The binder covers a surface of a DUF1840 domain-containing protein from Rhodocyclaceae that includes strands bearing hydrophobic side chains, an adjoining loop and an arginine-rich helical stretch. The binder itself is a three-helix minibinder of 64 residues.

Target sequence: MIVKFQSVATADIITFADVARVLLKILGKEPTARGVIVPEDMTEALARLAALCHKEGESAEAAPDSGVGVEAHELVALSQRVQPFIRMFDRAHLAGKPVTWTAAKDFYED

Starting binder sequence: SAEDEVMAAFDKNLPEIRRAFRDNGVDDVDEAEEMFRDMLRELARRFPDDLDMYYDHIDAFIDR

All structures and binding outcomes described here come from computation, not experiment. Each candidate makes one or two replacements in the working design, the best binder so far, and is compared with it.

## Candidate 1: N24G and F61S

Combining N24G in helix 1 with F61S in helix 3 gives much lower predicted affinity. In the starting binder, Asn24 forms a backbone hydrogen bond with target Met1 and touches target Phe16, while Phe61 lies against target Ile14, Thr15 and Phe16. The candidate cannot be placed reliably on the target, so lost packing is only a plausible explanation.

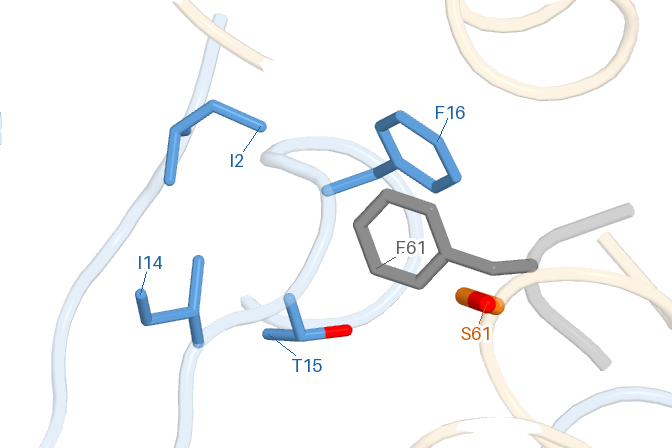
F61S near target Ile2, Ile14, Thr15 and Phe16, with the old side chain gray, the new one orange and target residues blue. Here and below, any dashes link polar atoms that lie close in one sampled model; the description keeps to bonds found in a majority of the models.

## Candidate 2: V26L and F61A

Predicted affinity is much lower with V26L and F61A. Binder Val26, in the loop after helix 1, originally contacts target Met1 and Ile2. Leucine adds bulk there while alanine removes the ring at 61. Either could disturb the fit, but the new binding geometry is uncertain.

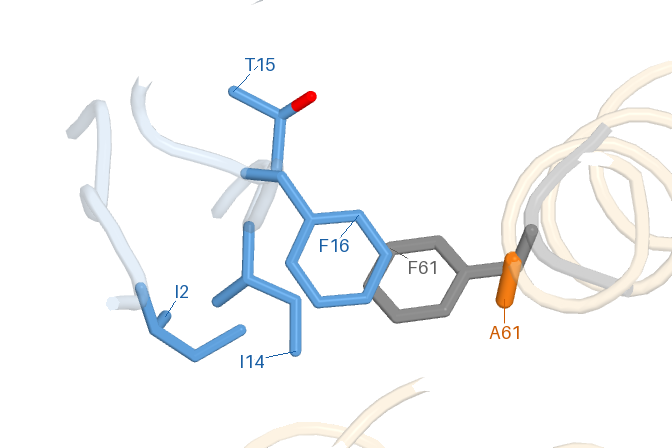
F61A laid onto the earlier pose, beside target Ile2, Ile14, Thr15 and Phe16.

## Candidate 3: D50L and F61R

The pair D50L and F61R lowers predicted affinity. Asp50, in the binder's second loop, forms salt bridges with target Arg87 and Arg91, which leucine cannot do. Arginine at 61 also brings a charge toward a hydrophobic patch. Both look like chemical mismatches, though no dependable structure confirms this.

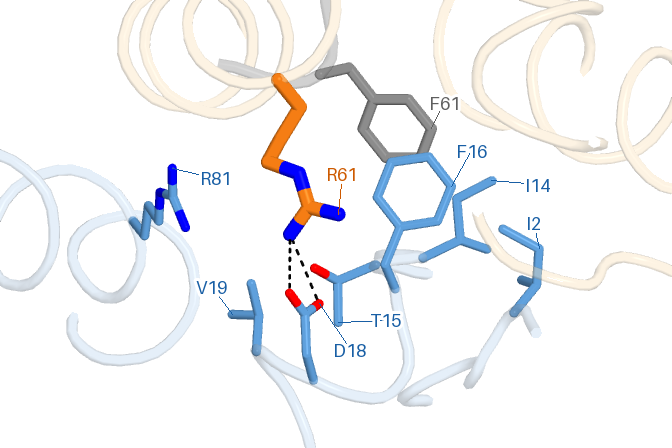
F61R with nearby target residues, including Ile14, Phe16, Asp18 and Arg81.

## Candidate 4: F21W and F61I

With F21W and F61I, predicted affinity is lower. Binder Phe21, in helix 1, rests against target Ile2 and Phe16. The larger tryptophan may fit poorly, but the pose is unresolved and the replacements cannot be judged separately. The starting sequence remains the working design.

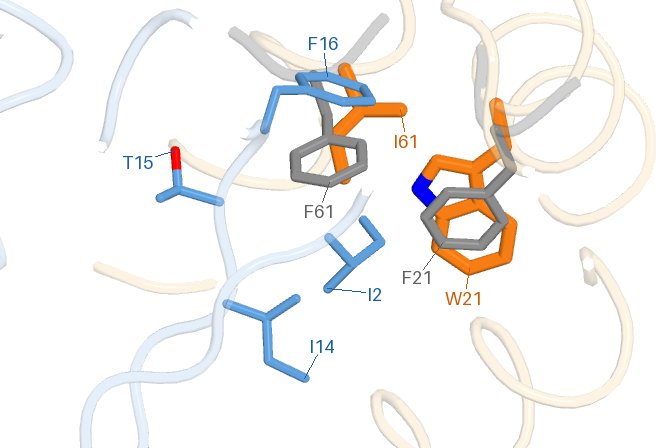
F21W and F61I beside target Ile2, Ile14, Thr15 and Phe16.

## Candidate 5: A20I and D49E

A20I and D49E yield much higher predicted affinity, and both enter the working design. In helix 1, Ile20 offers target Phe16 more hydrophobic surface than alanine does. In the second loop, Glu49 grazes target Arg87 and Arg91, where aspartate grazes only Arg87.

Elsewhere, binder Arg46 gains a hydrogen bond to the backbone of target Ala9, while binder Asn24 loses its bond to target Met1. Fuller packing and a longer acidic side chain may both help, but neither is tested alone.

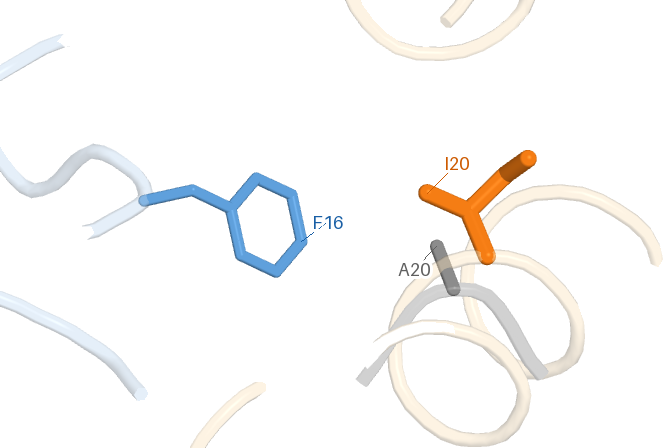
A20I beside target Phe16.

## Candidate 6: E49D and F61M

Making E49D together with F61M leaves predicted affinity much lower. Binder Asp49 no longer reaches target Arg91, and binder Arg46 loses its bond to target Ala9. Met61 touches target Ile14, Thr15 and Phe16, whereas Phe61 in the working design touches only Phe16. A wider spread of contacts at one position therefore need not mean a better interface.

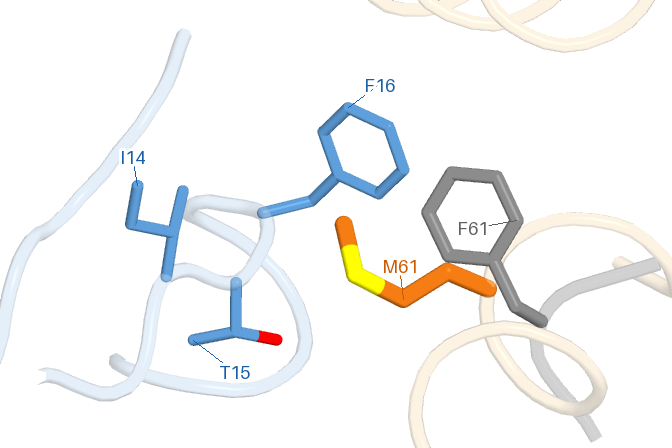
F61M against target Ile14, Thr15 and Phe16.

## Candidate 7: F21A and F47M

Predicted affinity falls much lower after F21A and F47M. Binder Phe21 covers target Ile2 and Phe16, and Phe47, in the second loop, meets target Thr10 and Arg91. Removing both rings probably loosens separate parts of the interface, although no trustworthy pose is available to show it.

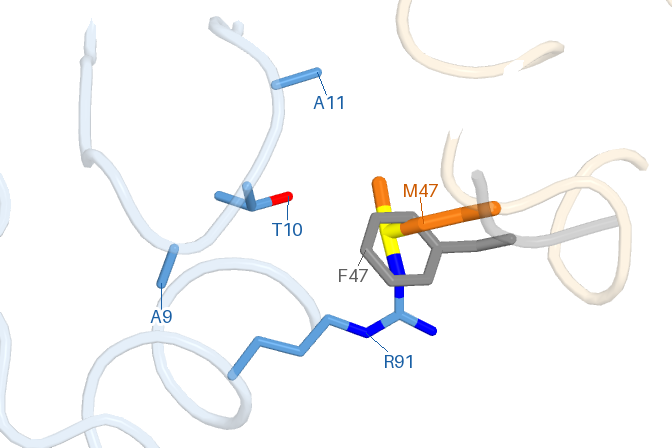
F47M near target Ala9, Thr10, Ala11 and Arg91.

## Candidate 8: R46L and F61I

The candidate carrying R46L and F61I has much lower predicted affinity. From helix 2, binder Arg46 donates hydrogen bonds to the backbone of target Ala9 and Thr10. Leucine's side chain has no donor and only brushes target Ala11. Ile61 keeps the contact with target Phe16, although binder Ile20 loses its own. The missing hydrogen bonds are a possible cause, but their effect is not isolated.

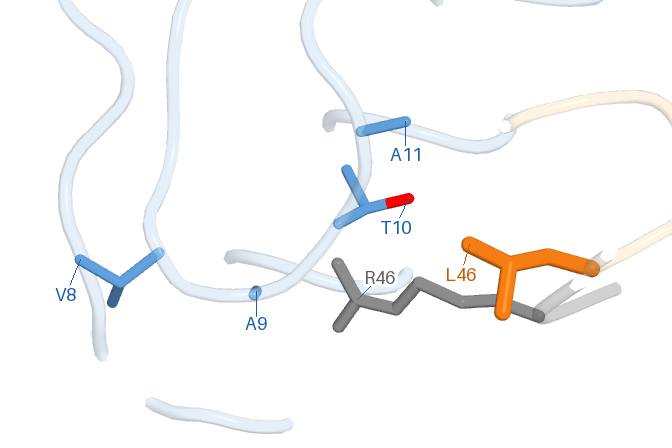
R46L beside target Val8, Ala9, Thr10 and Ala11.

## Candidate 9: M39V and D50H

M39V with D50H results in much lower predicted affinity. Binder Met39 reaches from helix 2 to target Ile13, and valine is both shorter and less suited to a helix. Histidine at 50 removes the negative charge paired with target Arg87 and Arg91. These explanations remain inferences because the complex is not modelled with confidence.

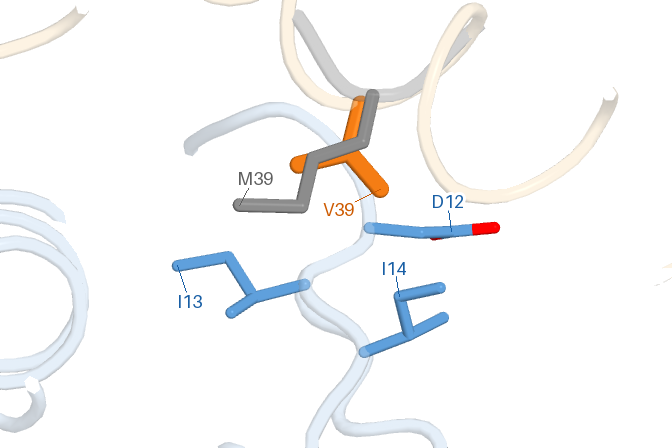
M39V laid onto the earlier pose, near target Asp12, Ile13 and Ile14.

## Candidate 10: A32T and F61W

When A32T accompanies F61W, predicted affinity is much lower. In helix 2, Ala32 only skims target Ile14, whereas Thr32 contacts target Ile2. Trp61 stays on target Phe16, but binder Phe21 loses target Ile2 and binder Arg46 loses its bond to target Ala9. The added bulk may displace useful contacts.

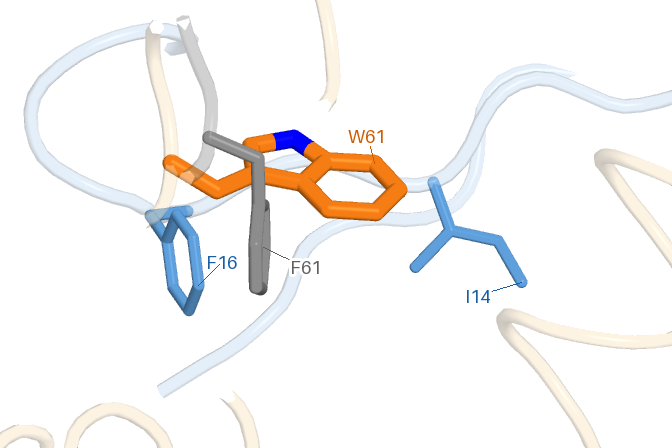
F61W beside target Ile14 and Phe16.

## Candidate 11: I20L and L43N

Predicted affinity is higher with I20L and L43N, and both are carried forward. Binder Leu20 retains the contact with target Phe16. In helix 2, Asn43 touches target Ala11 as leucine does, and adds a hydrogen bond to the backbone of target Asp12.

A polar side chain can suit an interface when it finds such a partner. However, the pose also shifts and binder Asn24 regains its bond to target Met1, so the gain cannot be assigned to one interaction.

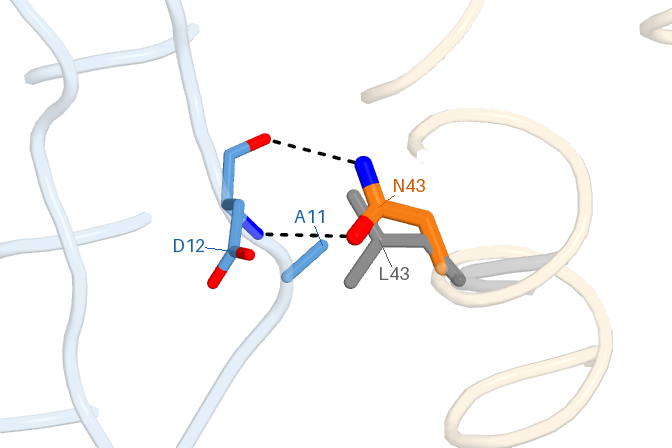
L43N near target Ala11 and Asp12, with the old binder laid onto the new pose.

## Candidate 12: F36V and D50H

Together, F36V and D50H lower predicted affinity. Val36, in helix 2, preserves the contact with target Ile14 using a smaller side chain. His50 touches and hydrogen-bonds to target Arg91, but the salt bridges from this position to Arg87 and Arg91 disappear. A hydrogen bond may be a poor substitute for paired charges.

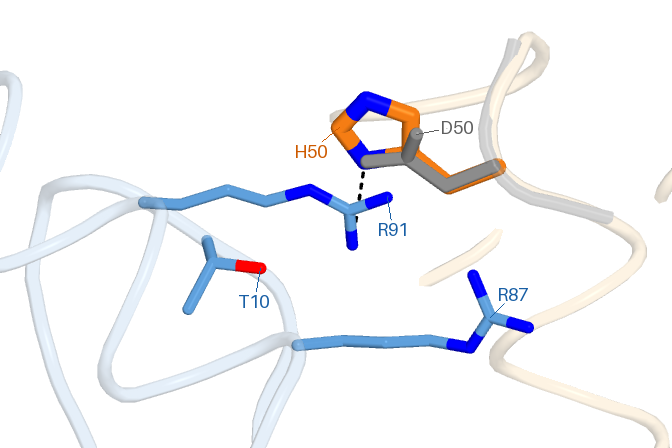
D50H near target Thr10, Arg87 and Arg91.

## Candidate 13: F21I

On its own, F21I gives lower predicted affinity. Binder Phe21 spans target Ile2 and Phe16, while isoleucine makes only a glancing contact with Phe16. This single replacement suggests that the position needs the ring's reach and shape as well as its hydrophobicity.

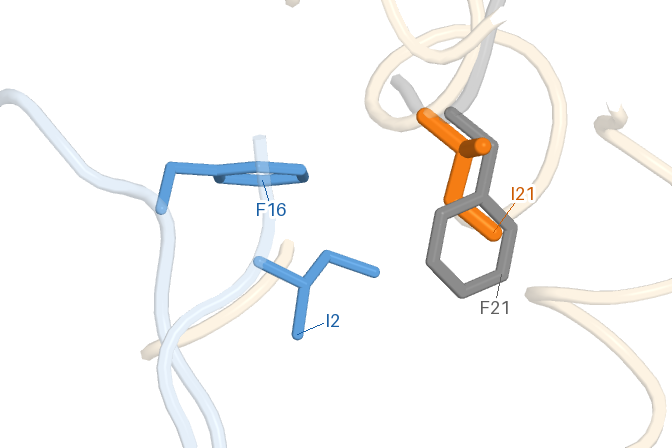
F21I beside target Ile2 and Phe16.

## Candidate 14: F61I

F61I alone gives higher predicted affinity and joins the working design. Ile61 keeps target Ile14 and Phe16 but gives up Thr15. Binder Phe21 now also reaches target Ile14, and binder Met35 reaches target Ile2, so the smaller residue may let its neighbors settle closer.

The same replacement appears in candidates 4 and 8. Their lower predicted affinity may reflect the accompanying replacements or the earlier sequence context.

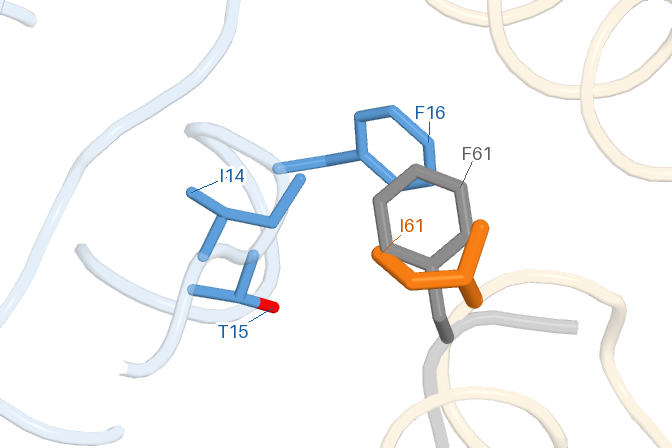
F61I near target Ile14, Thr15 and Phe16.

## Candidate 15: M53F and I61L

Two helix 3 replacements, M53F and I61L, lead to lower predicted affinity. Phe53 meets the same target residues as methionine: Ala11, Ile13, Pro84 and Arg87. Leu61 likewise retains target Ile14 and Phe16. These contacts do not explain the decline, although binder Ala60 does lose a backbone hydrogen bond to target Arg81.

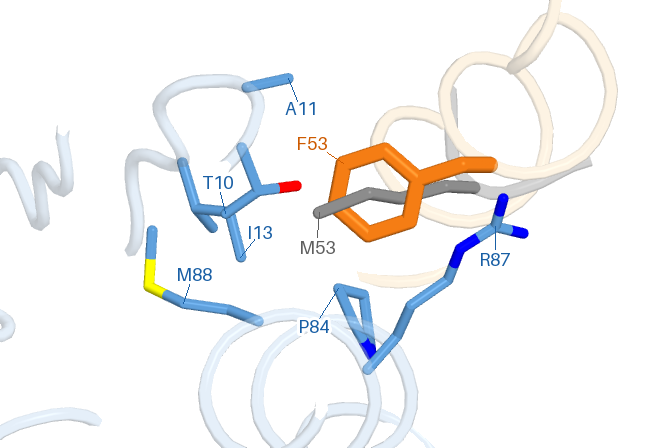
M53F among target Thr10, Ala11, Ile13, Pro84, Arg87 and Met88.

## Candidate 16: D52N and H57R

Introducing D52N and H57R into helix 3 makes predicted affinity much lower. Binder Asp52 forms a salt bridge with target Arg87. Binder His57 lies against target Ile13 and Ile14 and hydrogen-bonds to the latter's backbone. Neither new residue holds a stable contact, perhaps because asparagine lacks the charge and arginine cannot reproduce histidine's compact geometry.

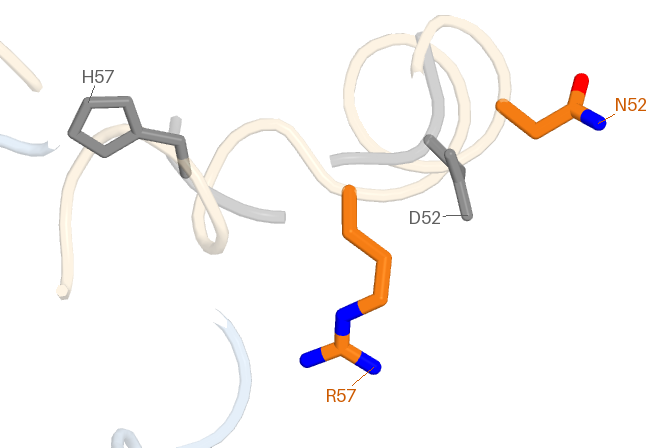
H57R and D52N, with the old binder laid onto the new pose and no target residue close enough to draw.

## Candidate 17: I61T

Predicted affinity is much lower for I61T. Threonine branches like isoleucine but is smaller and polar. It keeps target Phe16 and loses Ile14, a contact that binder Phe21 also loses. The salt bridge from binder Asp50 to target Arg87 disappears too, suggesting that hydrophobic packing at 61 supports the wider interface.

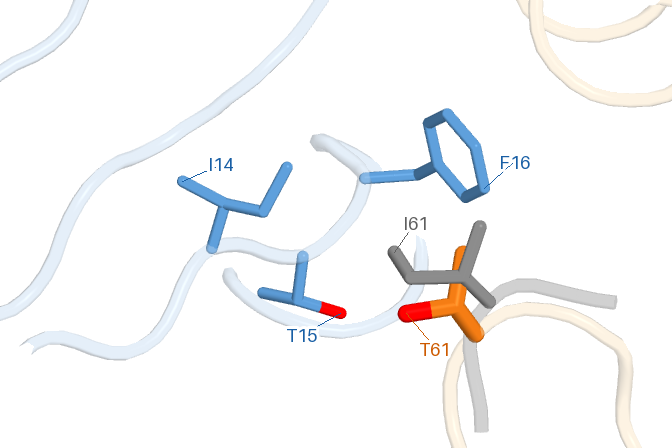
I61T near target Ile14, Thr15 and Phe16.

## Candidate 18: G25Q and M35E

G25Q and M35E leave predicted affinity essentially unchanged, and neither is kept. In the binder's first loop, both glycine and glutamine at 25 scarcely reach target Met1. In helix 2, Glu35 gives up methionine's contacts with target Ile2 and Ile14, which appear dispensable in this combination.

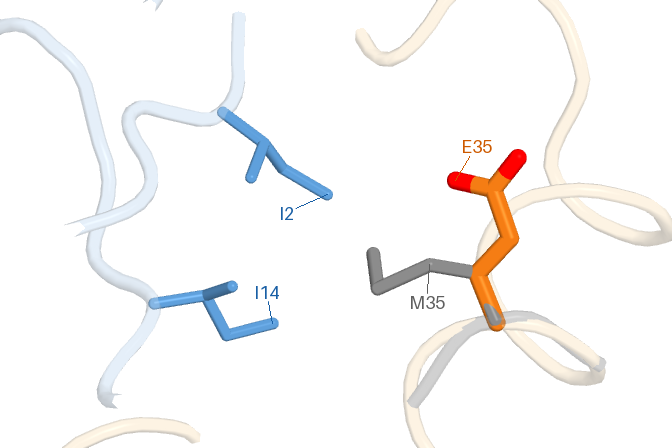
M35E near target Ile2 and Ile14.

## What this target wants from a binder

Candidate 14 ranks best in the series, with much higher predicted affinity than the start. Its net replacements are A20L, L43N, D49E and F61I.

Final binder sequence: SAEDEVMAAFDKNLPEIRRLFRDNGVDDVDEAEEMFRDMLRENARRFPEDLDMYYDHIDAIIDR

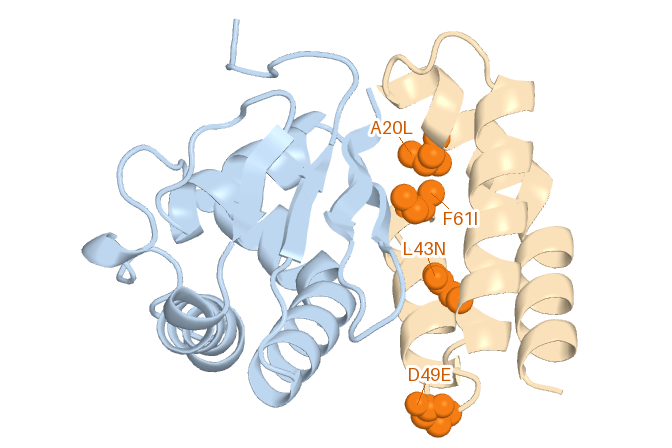
The final complex, with the target pale blue, the binder pale orange and side chains that differ from the start as orange spheres.

The predictions favor a fitted hydrophobic surface over target Ile2, Ile14 and Phe16. The clearest evidence supports phenylalanine at binder position 21 and isoleucine at 61, with Leu20 and Phe36 covering the same patch. Along the target loop and strand, the favored design supplies hydrogen bonds: binder Asn43, Arg46 and His57 reach the backbone of target Asp12, Val8 and Ile14, respectively. Near target Arg87 and Arg91, the predictions favor acidic residues at binder positions 49, 50 and 52, while binder Met53 packs between the target's strand and helix.

The predictions argue against shortening binder Phe21 or placing a small polar residue at 61. Less directly, since the evidence comes from paired replacements, they also discourage tryptophan at either position, loss of the negative charges at 50 and 52, and replacement of the hydrogen-bonding side chains at 46 and 57.